The target is the retrovirus-related Pol polyprotein from transposon TNT 1-94 of Triticinae, possibly just one domain of it.

Target sequence: MALRSKLDDIKKLDSSAITYFNKIKVLADTLTSIGRPLSDEEFASYVIKGLDAEYDNLAEAVHNAKPPLPPHELFSRLLFTEQRIEA

Starting nanobody, numbered sequentially along the chain: QVQLQESGGGLVQAGSSLRLACAATGSVSSINIMGWYRQAPGKQRGMVAIITDGGNTFYADSVKGRFTISRDNAKNTVYLQMNSLKPEDTATYYCHAILERRVGGVSLFFEYWGQGTQVTVSS

Computed backbone of the complex, before any changes:
Amino acid sequence: MALRSKLDDIKKLDSSAITYFNKIKVLADTLTSIGRPLSDEEFASYVIKGLDAEYDNLAEAVHNAKPPLPPHELFSRLLFTEQRIEA
Amino acid sequence: QVQLQESGGGLVQAGSSLRLACAATGSVSSINIMGWYRQAPGKQRGMVAIITDGGNTFYADSVKGRFTISRDNAKNTVYLQMNSLKPEDTATYYCHAILERRVGGVSLFFEYWGQGTQVTVSS
């Protein structure tokens, strides 16, 4: 699906956590509007996939979360990790 | 529109305490993160402390053990208790908040900054 391919291409790189997360939310909400919503696990996977190696500890924590983190909590953890890295 | 109002800054002697407060007002629906940043002349703005809506906190190493962040979610207000103040803590302190807002049917995150409050610590 073209929207999932676009999700695969989004990378955080030097953008802020807010900018990066919002790009993914726009595409995820588009999928919901056409009747193909992402699960929390799928959404989290796209968020983690676009992160570089400095986020590997976050990626492991997100992968092991049970139940999968809802987007609101995932954002908080992404932002905390960004702040820790930039310190 | 959302506004952040800081209060509690001032001029104090080293070893003193101050308590900063920051209230978010306006079209506030859900605040994800609130925090305090500071900037001394000639320096970059740096994180002092942040707190999530669930109460998790993170502090800069330079303030650990001396500063405590707290929030009152009902009042959309964050506090910074600053104990054992040092001249090195002299800075403009800025309130920071990240809110979730709906735009065109999409729930997005936006950041907001206060105007800043001066804290001056003399020896």
């Amino acid at each position: 699906m073209a929207l999932r391919s676009k999700l695969d291409d989004i990378k955080k790189l030097d953008s802020s956590a807010i900018t990066y997360f919002n790009k993914i939310k726009v595409l995820a909400d588009t999928l919901t509007s056409i009747g193909r919503p992402l699960s929390d696990e799928e959404f989290a996977s796209y968020v983690i996939k676009g992160l570089d190696a400095e986020y590997d500890n976050l990626a492991e924590a997100v992968h092991n979360a049970k139940p999968p983190l809802p987007p609101h909590e995932l954002f908080s953890r992404l932002l905390f990790t960004e702040q820790r890295i930039e310190a | 529109q959302v506004q952040l109002q800081e209060s509690g800054g001032g001029l104090v002697q080293a070893g003193s305490s101050l308590r900063l407060a920051c209230a978010a007002t306006g079209s506030v629906s859900s605040i994800n993160i609130m925090g305090w940043y500071r900037q001394a002349p000639g320096k970059q703005r740096g994180m002092v402390a942040i707190i999530t809506d669930g109460g998790n906190t993170f502090y800069a190493d330079s303030v650990k053990g001396r500063f405590t962040i707290s929030r009152d979610n009902a009042k959309n207000t964050v506090y910074l208790q600053m104990n054992s103040l040092k001249p090195e803590d002299t800075a403009t302190y800025y309130c920071h908040a990240i809110l979730e807002r709906r735009v065109g049917g999409v729930s997005l995150f936006f950041e907001y900054w206060g105007q800043g409050t001066q804290v001056t610590v003399s020896s």

Every structure here was modelled, and every statement about binding is a prediction from those models, not a measurement.

The first candidate carried N32V in CDR1 and S107D in CDR3, and it was predicted to lose on binding against the baseline, the best design so far. The binder's Asn32 had rested against target His72, and the backbone of its Ser107 had hydrogen-bonded to target Lys25. The candidate could not be placed reliably, so its new contacts were unknown. Valine lacks asparagine's polar amide and aspartate adds a charge, but neither could be blamed alone.

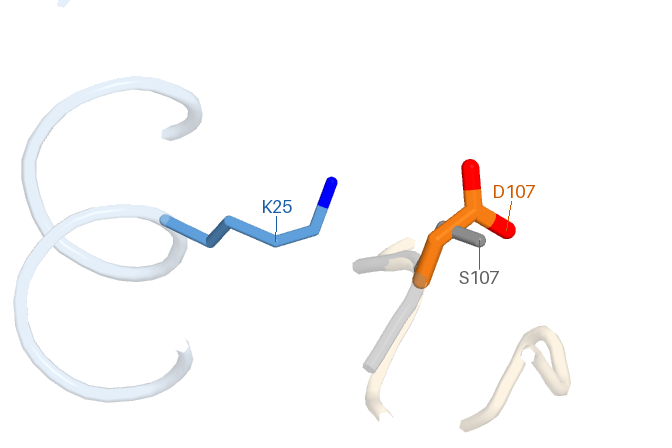
S107D near target Lys25, with the variant laid onto the earlier design's pose, the old side chain gray, the new one orange and target residues blue. Each close-up shows one of several predicted models, with close polar atoms joined by dashes; the discussion ignores those that don't recur across predictions.

With E111Y in CDR3, predicted engagement with the target faded sharply. The binder's Glu111 had lain against target Ile18. An aromatic ring might seem a better partner for isoleucine, yet no dependable pose emerged. The ring may have been too bulky, or the loop may have needed the charge.

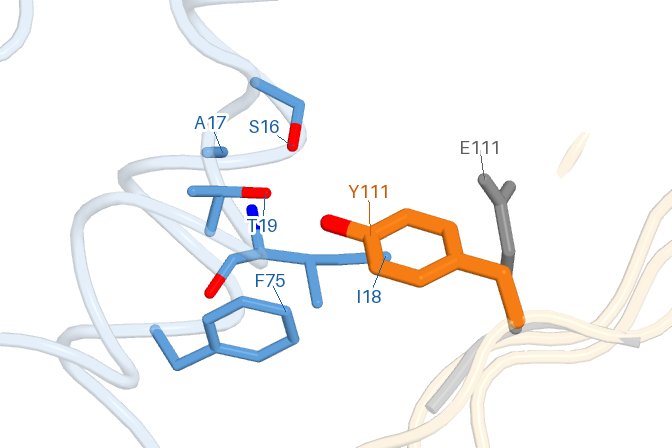
E111Y with target Ser16, Ala17, Ile18, Thr19 and Phe75, the variant laid onto the earlier design's pose.

Pairing V106L with L108F in CDR3 gave what was probably a worse binder, by prediction. The binder's Val106 had touched target Val26 and Asp29, and its Leu108 had touched Asn22, all on one helical stretch. Both mutations added bulk, which may have crowded the loop against that helix, but the pose was too uncertain to tell.

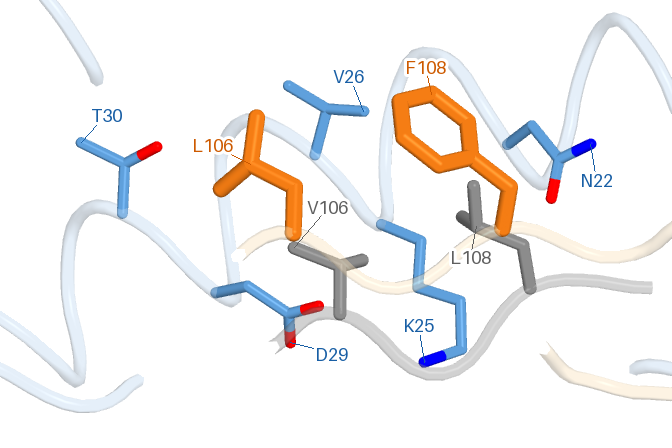
V106L and L108F with target Asn22, Lys25, Val26, Asp29 and Thr30.

Against the baseline, S30L with N32Q in CDR1 was predicted to lose heavily. The binder's Ser30 had made no lasting contact, whereas its Asn32 had met target His72. Again the placement was unreliable. Glutamine keeps the amide but holds it farther out, which may have spoiled the fit, although the new hydrophobic leucine could also have been responsible.

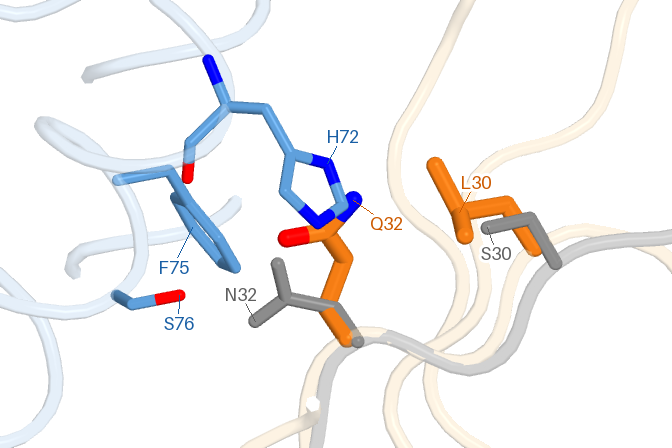
S30L and N32Q with target His72, Phe75 and Ser76, the variant laid onto the earlier design's pose.

With S30D in CDR1 and I98V in CDR3, modelled engagement intensified. Binder position 30 stayed clear of the target as either serine or aspartate. At position 98, isoleucine had reached target Ile18, Phe75 and Leu79, while the shorter valine kept only Phe75. A smaller side chain may have let the hydrophobic surfaces settle together, but the contacts did not explain the gain or assign it to either mutation. Both entered the baseline.

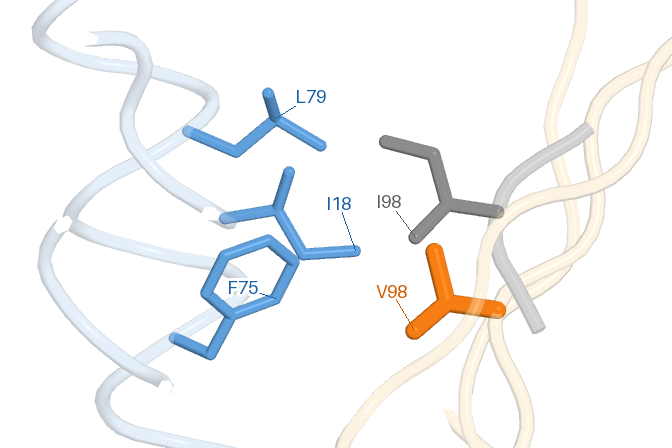
I98V with target Ile18, Phe75 and Leu79.

F58L in CDR2 made a much better predicted binder. The binder's Phe58 had leaned on target Arg77 and Phe80, and leucine kept Phe80 while exchanging Arg77 for Arg84. Being hydrophobic but smaller and more flexible than a ring, leucine plausibly fitted this helical surface better. The gain came even though the binder's Glu100 lost a salt bridge to target Lys25 and its Phe109 lost touch with the same lysine. F58L was carried forward.

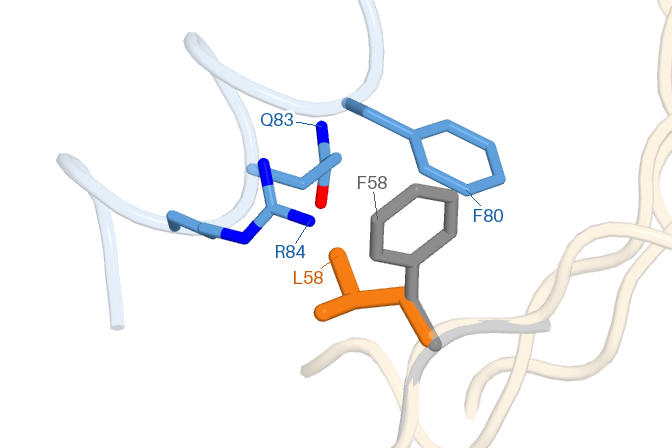
F58L with target Phe80, Gln83 and Arg84, the old binder laid onto the new pose.

Set against this new baseline, L58A was predicted to lose by a wide margin. Alanine still touched target Phe80 but no longer reached Arg84, and the return of the salt bridge from binder Glu100 to target Lys25 did not compensate. The position seemed to need enough side chain to span both Phe80 and Arg84.

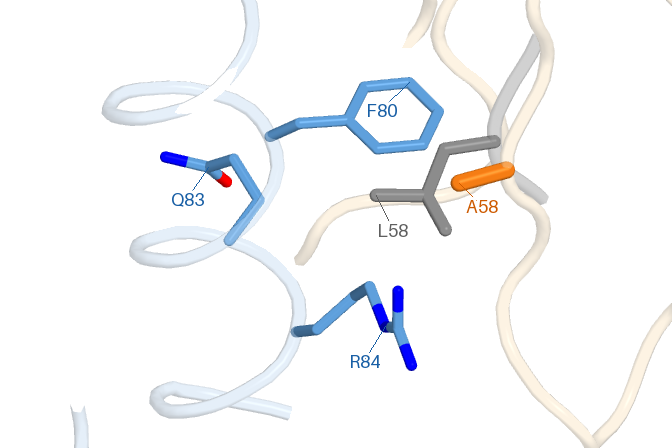
L58A with target Phe80, Gln83 and Arg84.

When T52S in CDR2 was combined with V98F in CDR3, predicted engagement weakened. Serine kept threonine's contact with target Phe80. The binder's Val98 had by now been touching target Ile18 as well as Phe75, and phenylalanine added Leu79. Elsewhere, binder Asn32 and Glu100 gained hydrogen bonds to target His72 and binder Asn56 met Phe80, while binder Glu111 left Ile18. Added contacts thus did not ensure a better prediction. The ring may have been too large, or threonine's methyl group may have been missed.

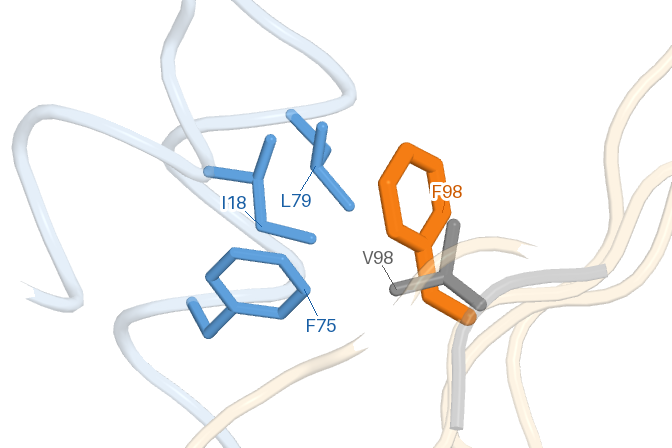
V98F with target Ile18, Phe75 and Leu79.

The reversions L58F and V98I together produced a much worse predicted binder. Phenylalanine held target Phe80 but lost Arg84, while isoleucine touched Ile18 and Phe75 just as valine had. The surroundings shifted too: binder Asn32 lost target Phe75 and Ser76, and binder Ile50 lost Phe80. Binder Ile33 picked up Phe75, Met47 picked up Phe80, and the Glu100 salt bridge returned. The result agreed with the earlier preference for leucine at 58, though it could not isolate the cost of isoleucine at 98.

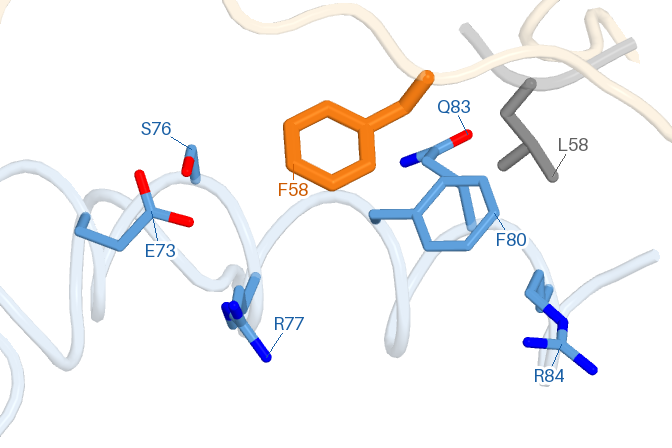
L58F with target Glu73, Ser76, Arg77, Phe80, Gln83 and Arg84.

F109Y in CDR3 was predicted roughly to tie with the baseline. Like phenylalanine, tyrosine nestled against target Phe21 and Phe75 and hydrogen-bonded through its backbone to Asn22. The ring apparently did the work, with the hydroxyl merely tolerated. The salt bridge from binder Glu100 to target Lys25 reappeared without evident benefit, and Phe109 was retained.

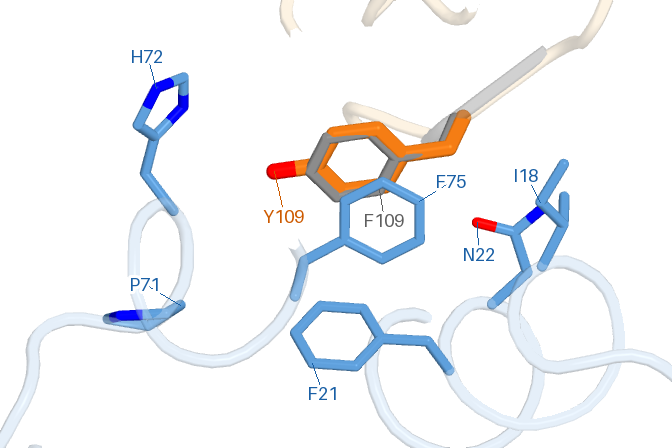
F109Y with target Ile18, Phe21, Asn22, Pro71, His72 and Phe75.

With I33V in CDR1 and V106A in CDR3, computed engagement grew stronger. Valine at 33 preserved isoleucine's contacts with target Ser76, Leu79 and Phe80. Alanine at 106 kept target Asp29 but gave up Val26, which the binder's Leu108 now touched. Binder Asn32 exchanged a hydrogen bond to target Ser76 for one to the backbone of His72. Trimming may have allowed a closer fit, although this candidate alone could not show which trim mattered. Both joined the baseline.

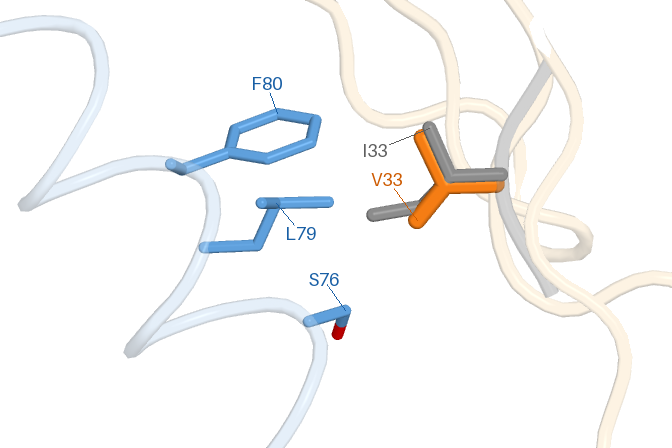
I33V with target Ser76, Leu79 and Phe80.

G105D with L108V, both in CDR3, amounted to a neutral change in predicted binding. The binder's Gly105 had only grazed target Asp29, and aspartate instead lay against target Ser33. Valine at 108 kept target Asn22 but traded Val26 for Lys25, and the binder's Glu100 again formed its salt bridge. Either this part of the loop tolerated modest changes or their effects cancelled. Neither mutation was kept.

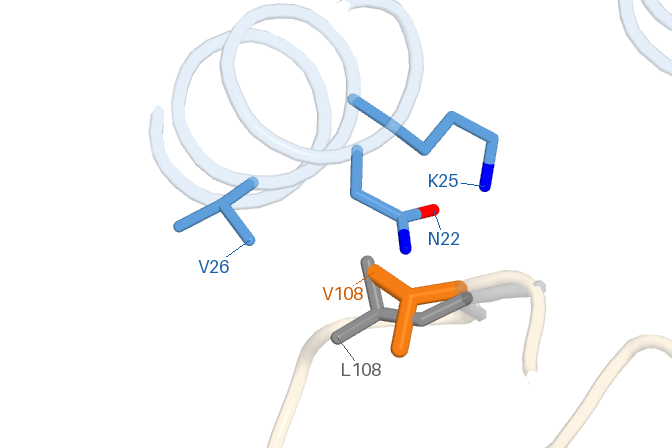
L108V with target Asn22, Lys25 and Val26.

Compared with the baseline, I51V with L58R in CDR2 was expected to lose on binding. The binder's Ile51 had just brushed target Phe80, and valine made no lasting contact. Arginine at 58 still reached target Phe80 and Arg84, but it brought a positive charge close to that of Arg84. Repulsion was a plausible cause, though I51V may have contributed. Binder Val33 also lost Phe80, while Asn32 regained its hydrogen bond to target Ser76.

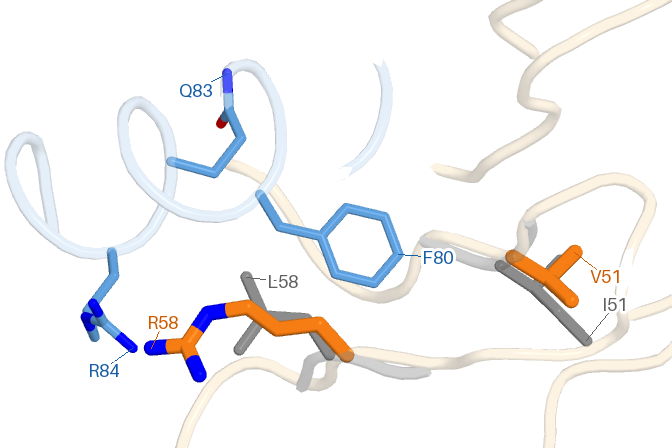
I51V and L58R with target Phe80, Gln83 and Arg84.

With N56D in CDR2 and F109S in CDR3, modelled engagement fell steeply. Binder position 56 lost only a marginal contact with target Phe80. Serine at 109, however, gave up target Phe21, Phe75 and the backbone hydrogen bond to Asn22, bonding to Asp29 instead. Binder Asn32 lost a hydrogen bond to target His72 and its contact with Phe75, and Val33 lost Phe80. Removing an aromatic anchor was the likelier cause, since a small polar group cannot cover the same surface, but the mutations were not tested separately.

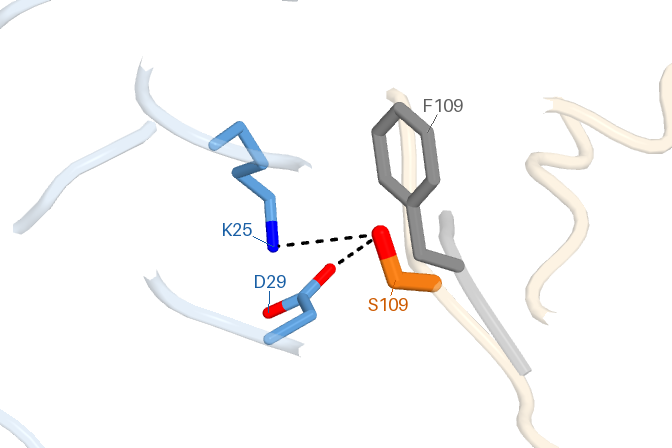
F109S with target Lys25 and Asp29, the old binder laid onto the new pose.

I51L in CDR2 with L108R in CDR3 yielded a far poorer predicted binder. Leucine at 51 lost the faint contact with target Phe80, while arginine at 108 kept Asn22 and Val26. Binder Ser107 gained a hydrogen bond to target Lys25 but lost its backbone bond to Asp29. Binder Thr52 gained target Ser76, and Val33 lost Phe80. These shifts did not clearly account for so large a drop. A long, charged side chain may have suited Val26 poorly, or changing Ile51 may have disturbed CDR2.

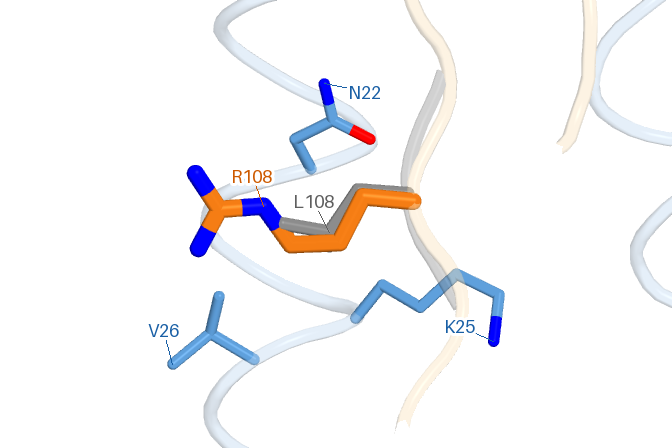
L108R with target Asn22, Lys25 and Val26.

Against the baseline, the reversion A106V was predicted to come out about even. Valine touched target Asp29 as alanine had, although binder Ser107 lost its backbone bond to Asp29 and Leu108 lost target Val26. Since either small residue served here, the earlier gain from I33V with V106A probably owed more to I33V. Ala106 stayed.

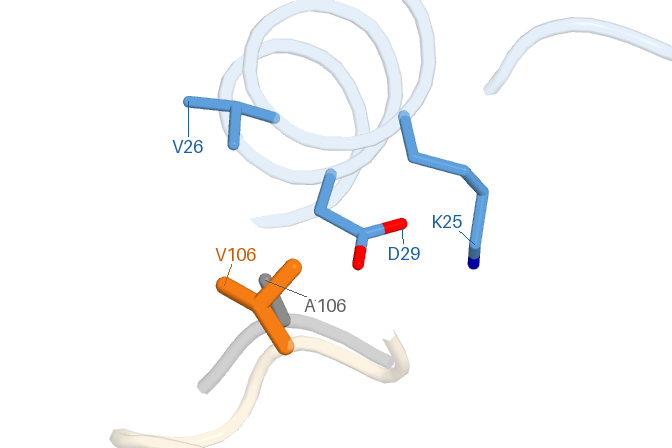
A106V with target Lys25, Val26 and Asp29.

The best design overall carried S30D, I33V, F58L, I98V and V106A. It had a confidently modelled interface and was predicted to bind far better than the starting nanobody.

Final sequence: QVQLQESGGGLVQAGSSLRLACAATGSVSDINVMGWYRQAPGKQRGMVAIITDGGNTLYADSVKGRFTISRDNAKNTVYLQMNSLKPEDTATYYCHAVLERRVGGASLFFEYWGQGTQVTVSS

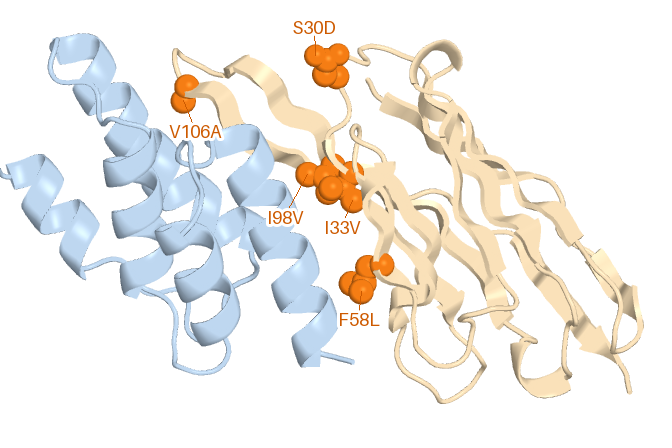
The whole final complex, with the target pale blue, the binder pale orange and the side chains that differ from the start as orange spheres.

For this target, the predictions favored compact hydrophobic side chains along the helix bearing Phe75, Leu79 and Phe80. The clearest preference was for leucine at binder position 58, spanning target Phe80 and Arg84. Valine was favored at 33 and, less certainly, at 98. The binder's Ile50 and Thr52 also met target Phe80, and its framework residues Tyr37 and Met47 met Gln83. Around target His72, the binder's Asn32, Asp53 and Glu100 supplied hydrogen bonds.

On the target's other helical stretch, the predictions favored an aromatic ring at binder position 109, against Phe21 and neighboring Phe75. They also supported keeping Glu111 beside target Ile18, a small residue at 106, leucine or perhaps valine at 108, and the CDR3 backbone hydrogen bonds to target Asn22, Lys25 and Asp29.

The predictions argued most directly against alanine or phenylalanine at binder position 58 and tyrosine at 111. Paired mutations gave more tentative warnings against a positive charge near target Arg84, bulky residues at binder positions 98 and 108, loss of the ring at 109, and replacing Asn32 or Ile51. The salt bridge from binder Glu100 to target Lys25 came and went without ever marking an improvement, so the predictions favored a close fit over adding contacts for their own sake.